How do you grip a protein surface where charged and greasy side chains sit side by side? This site, on an aspartate/glutamate racemase family protein from Maribacter, mixes acidic and hydrophobic residues along a helical stretch, with basic residues nearby. A binder has to cover the oily parts while compensating any charges it pulls away from water.

Our binder is a nanobody, and each candidate makes one or more swaps in the parent, the best design so far. All structures and effects on binding here are computed, not measured.

The target: MTRVGVLGTTGTILAKVYPEVLSKYGIEVIQPSEDIQDLFVHPSIYDTRYGIKAFSNPVHQKAKENLSMAATYLSRKGAQAVILGCTEIPLAIQYEKIENSLIIDATTVLASALIRESKKMEQLV

The starting nanobody: QVQLQESGGGLVQAGGSLRLSCAASGRTFDIDLMGWFRQAPGKEREFVATIVLSTGRAYYTDSVKGRFTISRDNAKNTVYLQMNSLKPDDTAVYYCAAARARYFDRKDQNNVDYWGQGTQVTVSS

Modelled complex:
């Protein structure tokens, strides 16, 4: 897996958190364009009319549709997986694939890394 | 449905200023973008400016950059177009436009979901 997309907060995207970390492992990161971030991702989290921070049980259909469109955008840009890079987005994207791309919850990635580090520490005598 | 009501048009001398307003009413959560198009006599309707309601990010046609400023007041569901350094070439009917977000060209009038009735701006030399 060499190309991944990221959906996250605008702060995370602008700070290039995922590109800076993942480039160390030879992984290209595809982030939303400014237009996709401003129109589909940011308001799906923060818009007071329908964003996940205002309406999370259930998540508003507009937020679900907009985040799925942003994930589709990343898939069509060549992402083999789309990382859900904040805690709100998994509430709206609960499927495991979009088109030919996997959906990966960042919490699951962190948990797998912690399990691997725990197993390395078990080998110390 | 969304209804759009423009105001603030009129007659002004070259070099002068006008401020247009557009108030949206009805199902305003159905719109993500608001902006302005204009139509001069004998010309096609052309894009002027648009603003993303959730982020406030603005886009302008090249001929108005530095002279026009679009802004929003989400509490009033209103956008404004501050037009400075007006030129006779700015003479047109100015139409408020509103749209639901799409990842297609926002400058294309065919992507507008709702139009105002228009307000005349006339710039005399």
């Amino acid at each position: 897996m060499t190309r991944v997309g990221v959906l996250g907060t605008t702060g995370t995207i602008l700070a290039k958190v995922y590109p800076e970390v993942l480039s160390k492992y030879g992984i290209e990161v595809i982030q939303p364009s400014e237009d996709i971030q401003d129109l589909f991702v940011h308001p799906s989290i923060y818009d007071t009319r329908y964003g996940i921070k205002a309406f999370s049980n259930p998540v508003h259909q507009k937020a679900k549709e907009n985040l799925s469109m942003a994930a589709t955008y990343l898939s069509r840009k060549g992402a083999q997986a789309v990382i859900l890079g904040c805690t709100e987005i998994p509430l709206a994207i609960q499927y495991e694939k979009i088109e030919n791309s996997l959906i990966i919850d960042a919490t699951t990635v962190l948990a797998s890394a912690l399990i691997r580090e725990s197993k390395k520490m078990e080998q110390l005598v | 449905q969304v209804q759009l009501q423009e105001s603030g048009g009129g007659l002004v001398q070259a070099g002068g200023s006008l401020r247009l307003s557009c108030a949206a009413s009805g199902r305003t959560f159905d719109i993500d973008l608001m902006g302005w198009f204009r139509q001069a006599p004998g010309k096609e309707r052309e894009f002027v400016a648009t603003i993303v309601l959730s982020t406030g990010r603005a886009y302008y046609t090249d001929s108005v950059k530095g002279r026009f400023t679009i802004s929003r007041d989400n509490a009033k569901n209103t956008v404004y177009l501050q037009m400075n350094s007006l030129k006779p070439d700015d003479t047109a009917v100015y139409y408020c436009a509103a749209a639901r977000a799409r990842y297609f060209d926002r400058k294309d009038q065919n992507n507008v979901d709702y139009w105002g009735q228009g307000t005349q701006v006339t710039v005399s030399s």

Numbering runs sequentially along each chain, without an antibody scheme. CDR1, CDR2 and CDR3 are the nanobody's binding loops.

The first candidate combines Val52Ile, Thr55Arg and Phe104Glu. In CDR2, Val52 rests on the target's Asp38 and Leu39, and Thr55 on its Asp38 and His42, while Phe104 in CDR3 has no lasting contact. With these swaps, the binder is expected to bind more tightly, and it becomes the parent. Ile52 and Arg55 keep the old packing, and Arg55 adds a salt bridge to target Asp38. Binder Ser54 gains a hydrogen bond to that aspartate's backbone, while binder Ile31 loses one to target Arg49. Glu104 stays unengaged. The new charge pair plausibly helps, though no swap is tested alone.

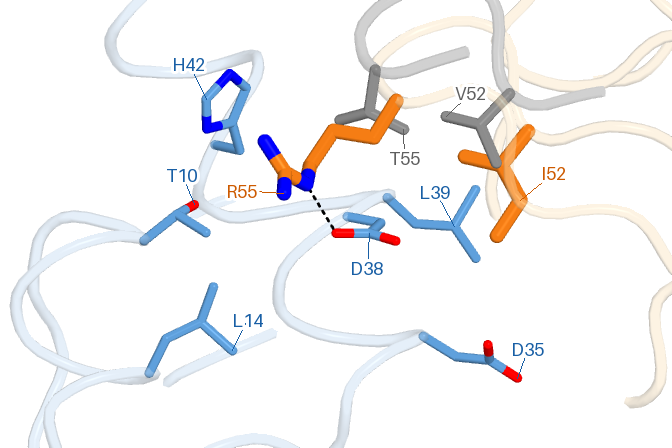
Thr55Arg and Val52Ile near target Asp38, Leu39 and His42, with old side chains in gray, new ones in orange and target residues in blue. Dashes in these pictures mark polar contacts in a single prediction; a bond that most other predictions lack is treated as absent in the text.

Leu33Phe enlarges a CDR1 side chain that leans on target Leu39. Probably, this leaves the binder holding the target less tightly, so the parent stays. The ring only grazes Leu39, although binder Arg100 now packs against target Lys62. A flat, rigid ring may fit this spot less well than leucine.

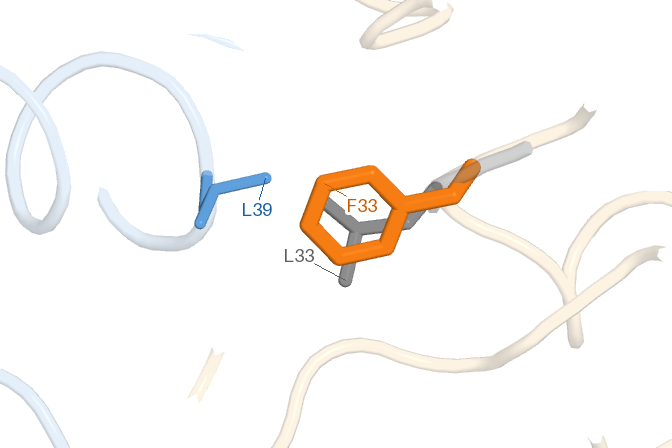
Leu33Phe beside target Leu39.

Arg100Ser shortens a CDR3 residue that pairs with target Glu65 but also lies near the positive charge of target Lys62. Grafting it onto the parent is predicted to loosen the grip. Serine finds no steady partner, which suggests that the salt bridge is worth more than the repulsion costs.

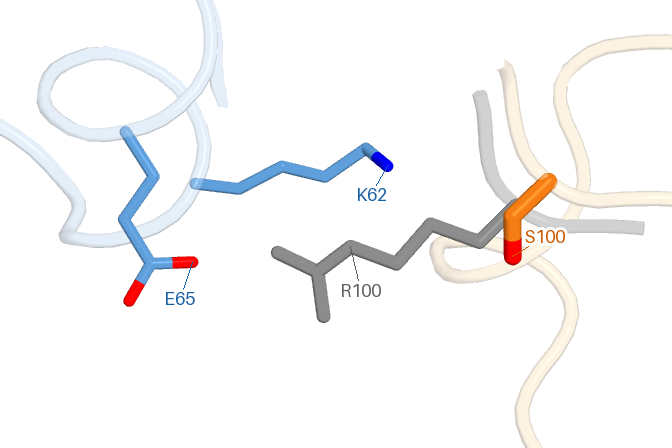
Arg100Ser with target Lys62 and Glu65.

Phe29Tyr comes together with Ser54Gly. Phe29 in CDR1 lies against target Arg49, while Ser54 touches target Pro43 and bonds to the backbone of target Asp38. Relative to the parent, the pair weakens the modelled association. Tyr29 moves to target His60, keeping a backbone hydrogen bond to target Lys62. Gly54 loses the serine's contacts, and binder Tyr103 leaves target Tyr73. Either swap could be responsible.

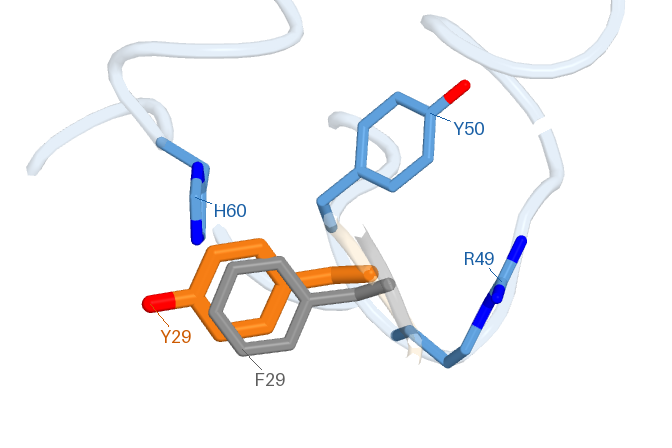
Phe29Tyr among target Arg49, Tyr50 and His60.

The next candidate pairs Leu33Phe with Tyr103Arg. Leu33 sits on target Leu39, and Tyr103 in CDR3 on target Tyr73. With both swaps, the binder is expected to bind far less tightly. No reliable binding pose emerges, so there are no new contacts to read. Leu33Phe alone does less damage, which points to an added cost from the arginine.

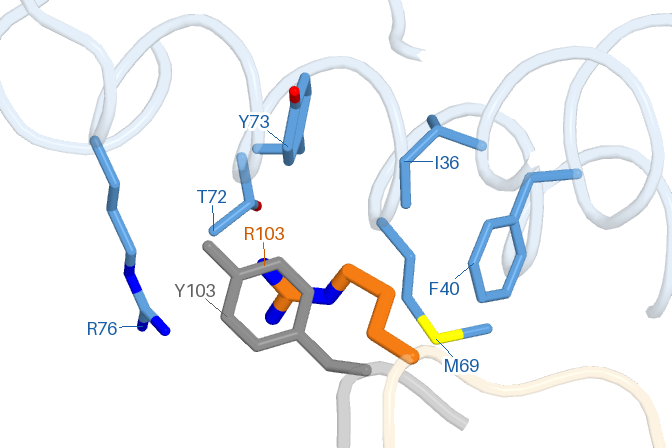
Tyr103Arg laid onto the parent's pose, near target Ile36, Phe40, Met69 and Tyr73.

Asp32Asn, Ser54Thr and Arg102Phe span all three loops. Asp32 forms a salt bridge with target Lys62, Ser54 meets target Asp38 and Pro43, and Arg102 brushes target Phe40. Probably, the trio leaves the binder attached much more weakly. Its placement is too uncertain to show which swap is at fault.

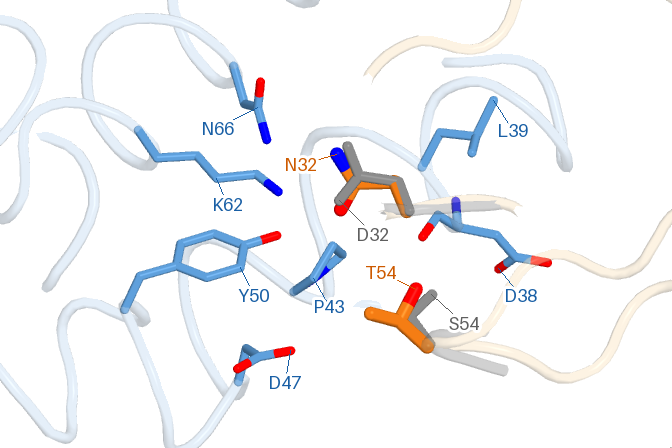
Ser54Thr and Asp32Asn overlaid on the parent's pose, with target Asp38, Pro43 and Lys62.

Tyr103Asn replaces the ring that rests on target Tyr73 with a small polar amide. Grafted onto the parent, it sharply loosens the predicted grip. The complex can no longer be modelled with confidence, but this lone swap suggests that the position needs tyrosine's broad aromatic surface.

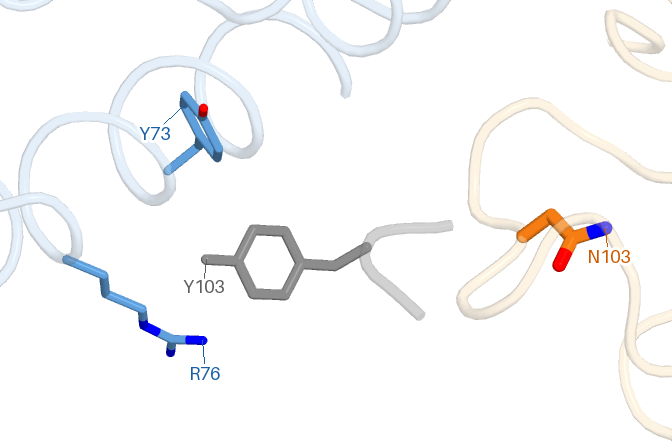
Tyr103Asn placed on the parent's pose, beside target Tyr73 and Arg76.

Asp32Ser changes the CDR1 partner of target Lys62 into a small neutral residue. Relative to the parent, it greatly strengthens the computed association, and this candidate takes over. The salt bridge is gone and Ser32 merely skims target Leu39, but binder Phe29 now packs on Lys62. Perhaps stripping water from the aspartate costs more than its charge pair repays, or perhaps serine lets the loop settle better.

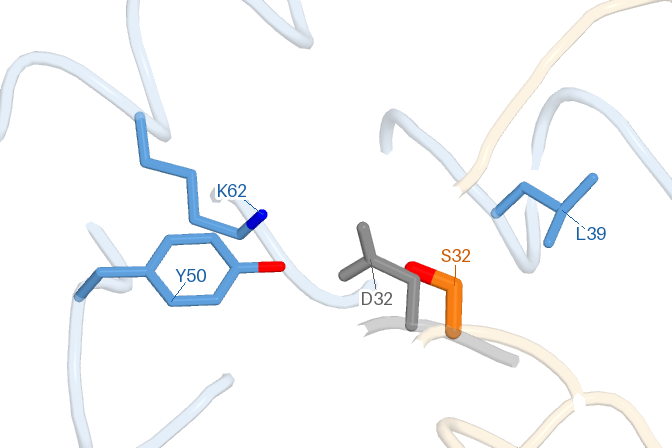
Asp32Ser with target Leu39, Tyr50 and Lys62.

Tyr59Pro alters a CDR2 residue that both packs against target Asp35 and hydrogen bonds to it. With proline, the binder is expected to bind less tightly. Pro59 makes no lasting contact, binder Ile52 slips off Asp35, and binder Arg55 leaves target Thr10. Binder Arg57 picks up a salt bridge to Asp35 and a hydrogen bond to the backbone of target Glu34, apparently too little to replace the tyrosine.

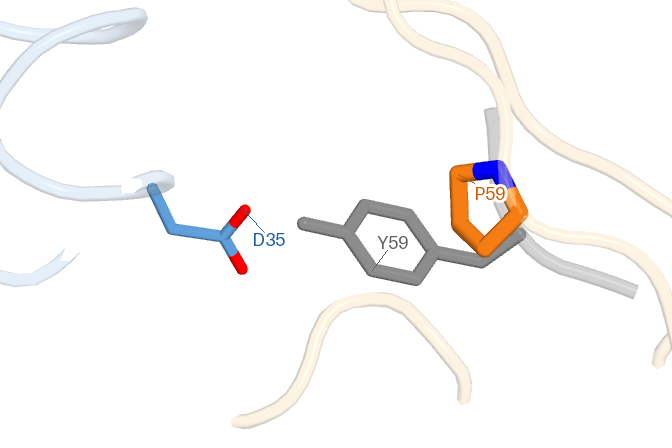
Tyr59Pro next to target Asp35.

Phe29Val and Leu33Val both trim CDR1. Phe29 at this point touches target Arg49, Tyr50, His60 and Lys62, and Leu33 touches target Leu39. Probably, the pair leaves the binder holding on more tightly, and both swaps carry forward. Val29 keeps the ring's partners except His60, while Val33 hardly reaches Leu39. These thinner contacts do not explain the gain.

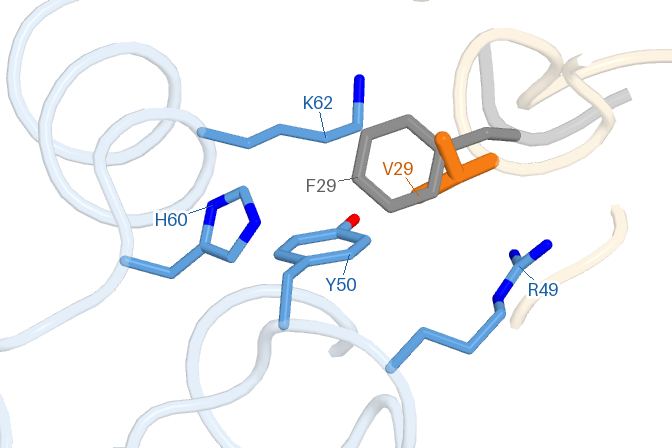
Phe29Val among target Arg49, Tyr50, His60 and Lys62.

Another candidate brings together Ser32Ala, Arg55Thr and Tyr103Arg. Ser32 grazes target Leu39, and Arg55 pairs with target Asp38 while lying on its Thr10 and His42. Tyr103 now nestles among target Ile36, Phe40, Met69 and Tyr73, hydrogen bonding to the Met69 backbone. Grafting in these swaps is predicted to loosen the grip greatly, and no dependable pose results. Losing a salt bridge and putting a charge in a hydrophobic pocket are both plausible causes.

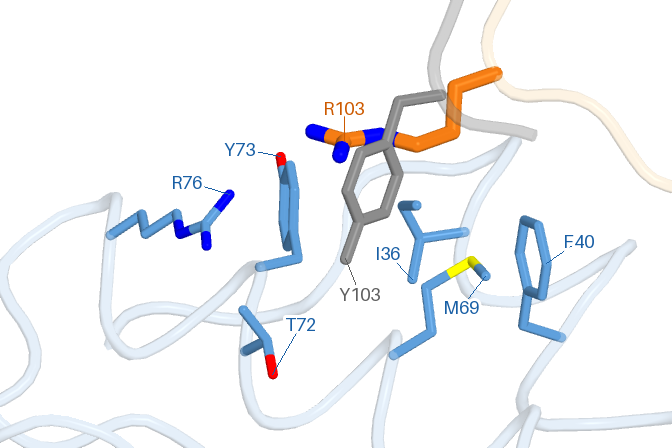
Tyr103Arg with target Ile36, Phe40, Met69 and Tyr73.

Val29Met arrives with Arg57Val. Val29 contacts target Arg49, Tyr50 and Lys62, while Arg57 in CDR2 forms salt bridges with target Glu34 and Asp38. Relative to the parent, the modelled association is far weaker. The pose is unresolved. Removing a positive charge from this acidic patch is a likely cost, though methionine may contribute.

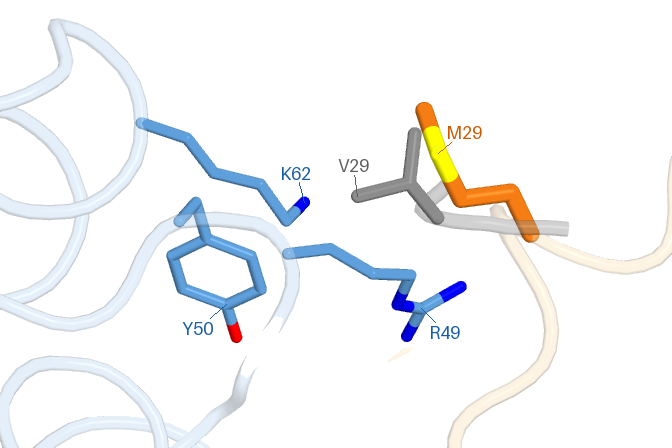
Val29Met near target Arg49, Tyr50 and Lys62.

Ala99Gly removes a methyl group from a CDR3 residue with no steady hold on the target. With it, the binder is expected to bind about as tightly, and the parent is kept. Glycine has no stable contact either, consistent with a position that adds little to the interface.

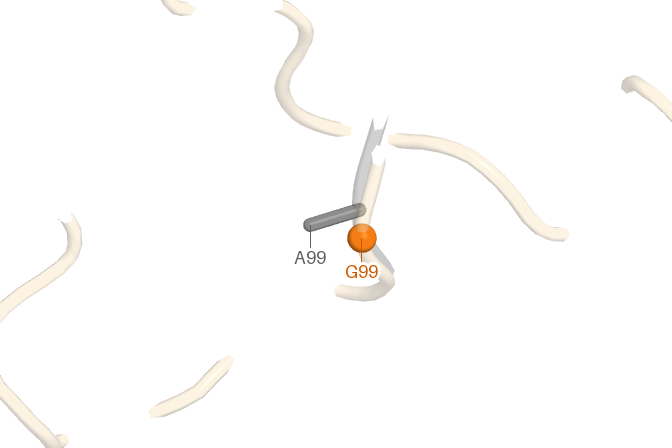
Ala99Gly, with no target residue close enough to draw.

Arg102Met takes the charge off a CDR3 residue that lightly touches target Leu39 and Phe40. Probably, this leaves the binder bound far less tightly. No trustworthy pose is found, and such faint contacts do not account for so large an effect. Arginine might instead support the loop's shape.

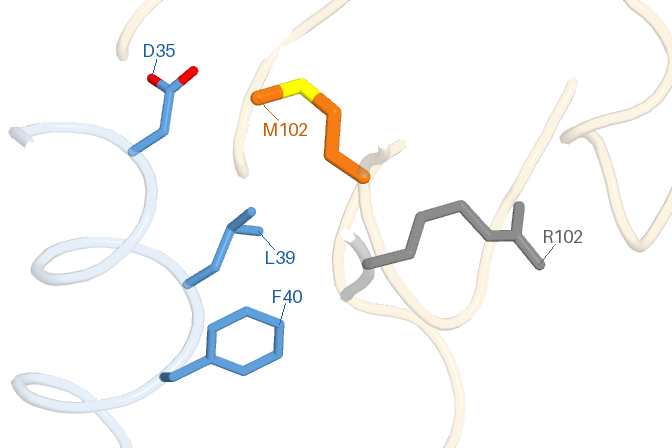
Arg102Met beside target Asp35, Leu39 and Phe40.

Ser54Lys and Arg102Asn change the serine next to target Asp38 and Pro43 and the arginine skirting target Leu39 and Phe40. Grafting them onto the parent greatly loosens its computed grip, leaving the binder's position uncertain. Lysine may be too long for the serine's niche, but the previous candidate shows that replacing Arg102 could be enough.

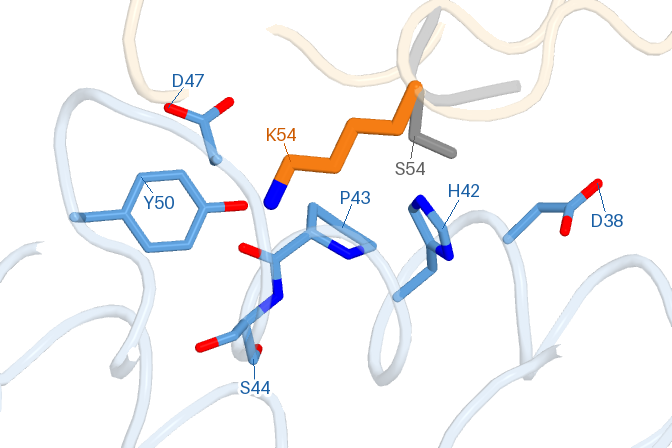
Ser54Lys laid onto the parent's pose, near target Asp38, His42 and Pro43.

Val33Pro is combined with Arg106Tyr. Val33 just reaches target Leu39, and Arg106 in CDR3 makes a salt bridge with target Asp35. Relative to the parent, these swaps weaken the predicted association. Both new residues pack on Leu39, but the salt bridge disappears and binder Tyr103 loses touch with target Ile36. The extra packing seems not to cover those losses.

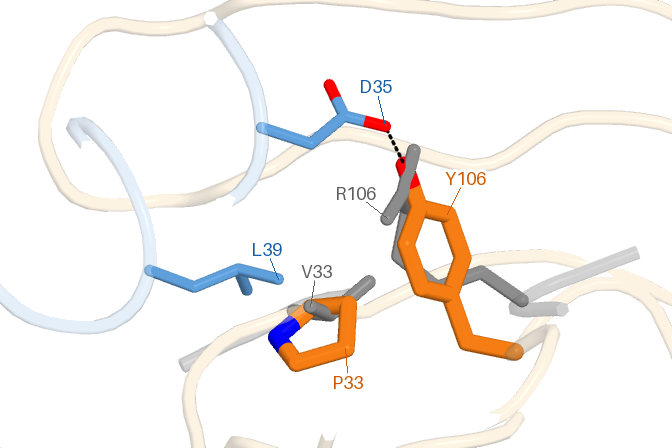
Arg106Tyr and Val33Pro with target Asp35 and Leu39.

The best design overall carries Phe29Val, Asp32Ser, Leu33Val, Val52Ile, Thr55Arg and Phe104Glu. It is predicted to bind far more tightly than the starting nanobody, through a confidently modelled interface.

Its sequence: QVQLQESGGGLVQAGGSLRLSCAASGRTVDISVMGWFRQAPGKEREFVATIILSRGRAYYTDSVKGRFTISRDNAKNTVYLQMNSLKPDDTAVYYCAAARARYEDRKDQNNVDYWGQGTQVTVSS

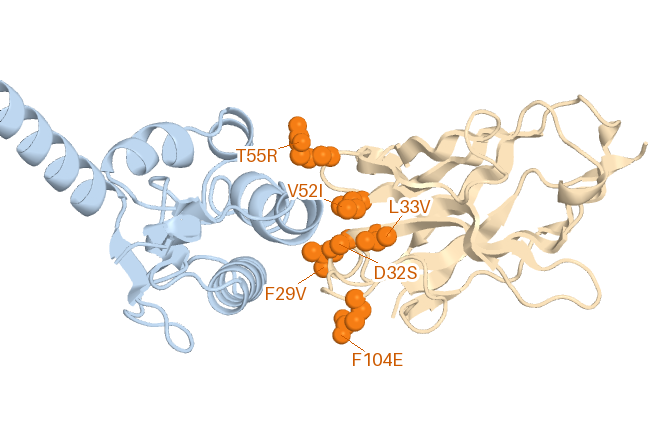
The final complex, with the target in pale blue, the binder in pale orange and side chains that differ from the start as orange spheres.

The predictions favor a binder that answers the target's Glu34, Asp35 and Asp38 with arginines at positions 55, 57 and 106, backed by hydrogen bonds from the binder's Ser54 and Tyr59. They also favor nonpolar cover for the neighboring surface: binder Ile52 and Ala101 over target Leu39, and especially an aromatic Tyr103 against target Ile36, Phe40, Met69 and Tyr73. In CDR1, small neutral side chains do best, with serine at 32 and valines at 29 and 33, the latter tested only as a pair.

The models argue against a bulky ring at binder position 33, proline at 59, a small polar or charged residue at 103, and giving up the arginines that face the acidic patch. They also favor keeping binder Arg100 and Arg102, although neither is among the final design's main contacts. A visible salt bridge can be worth losing, as at position 32, while a side chain that scarcely meets the target can be worth keeping.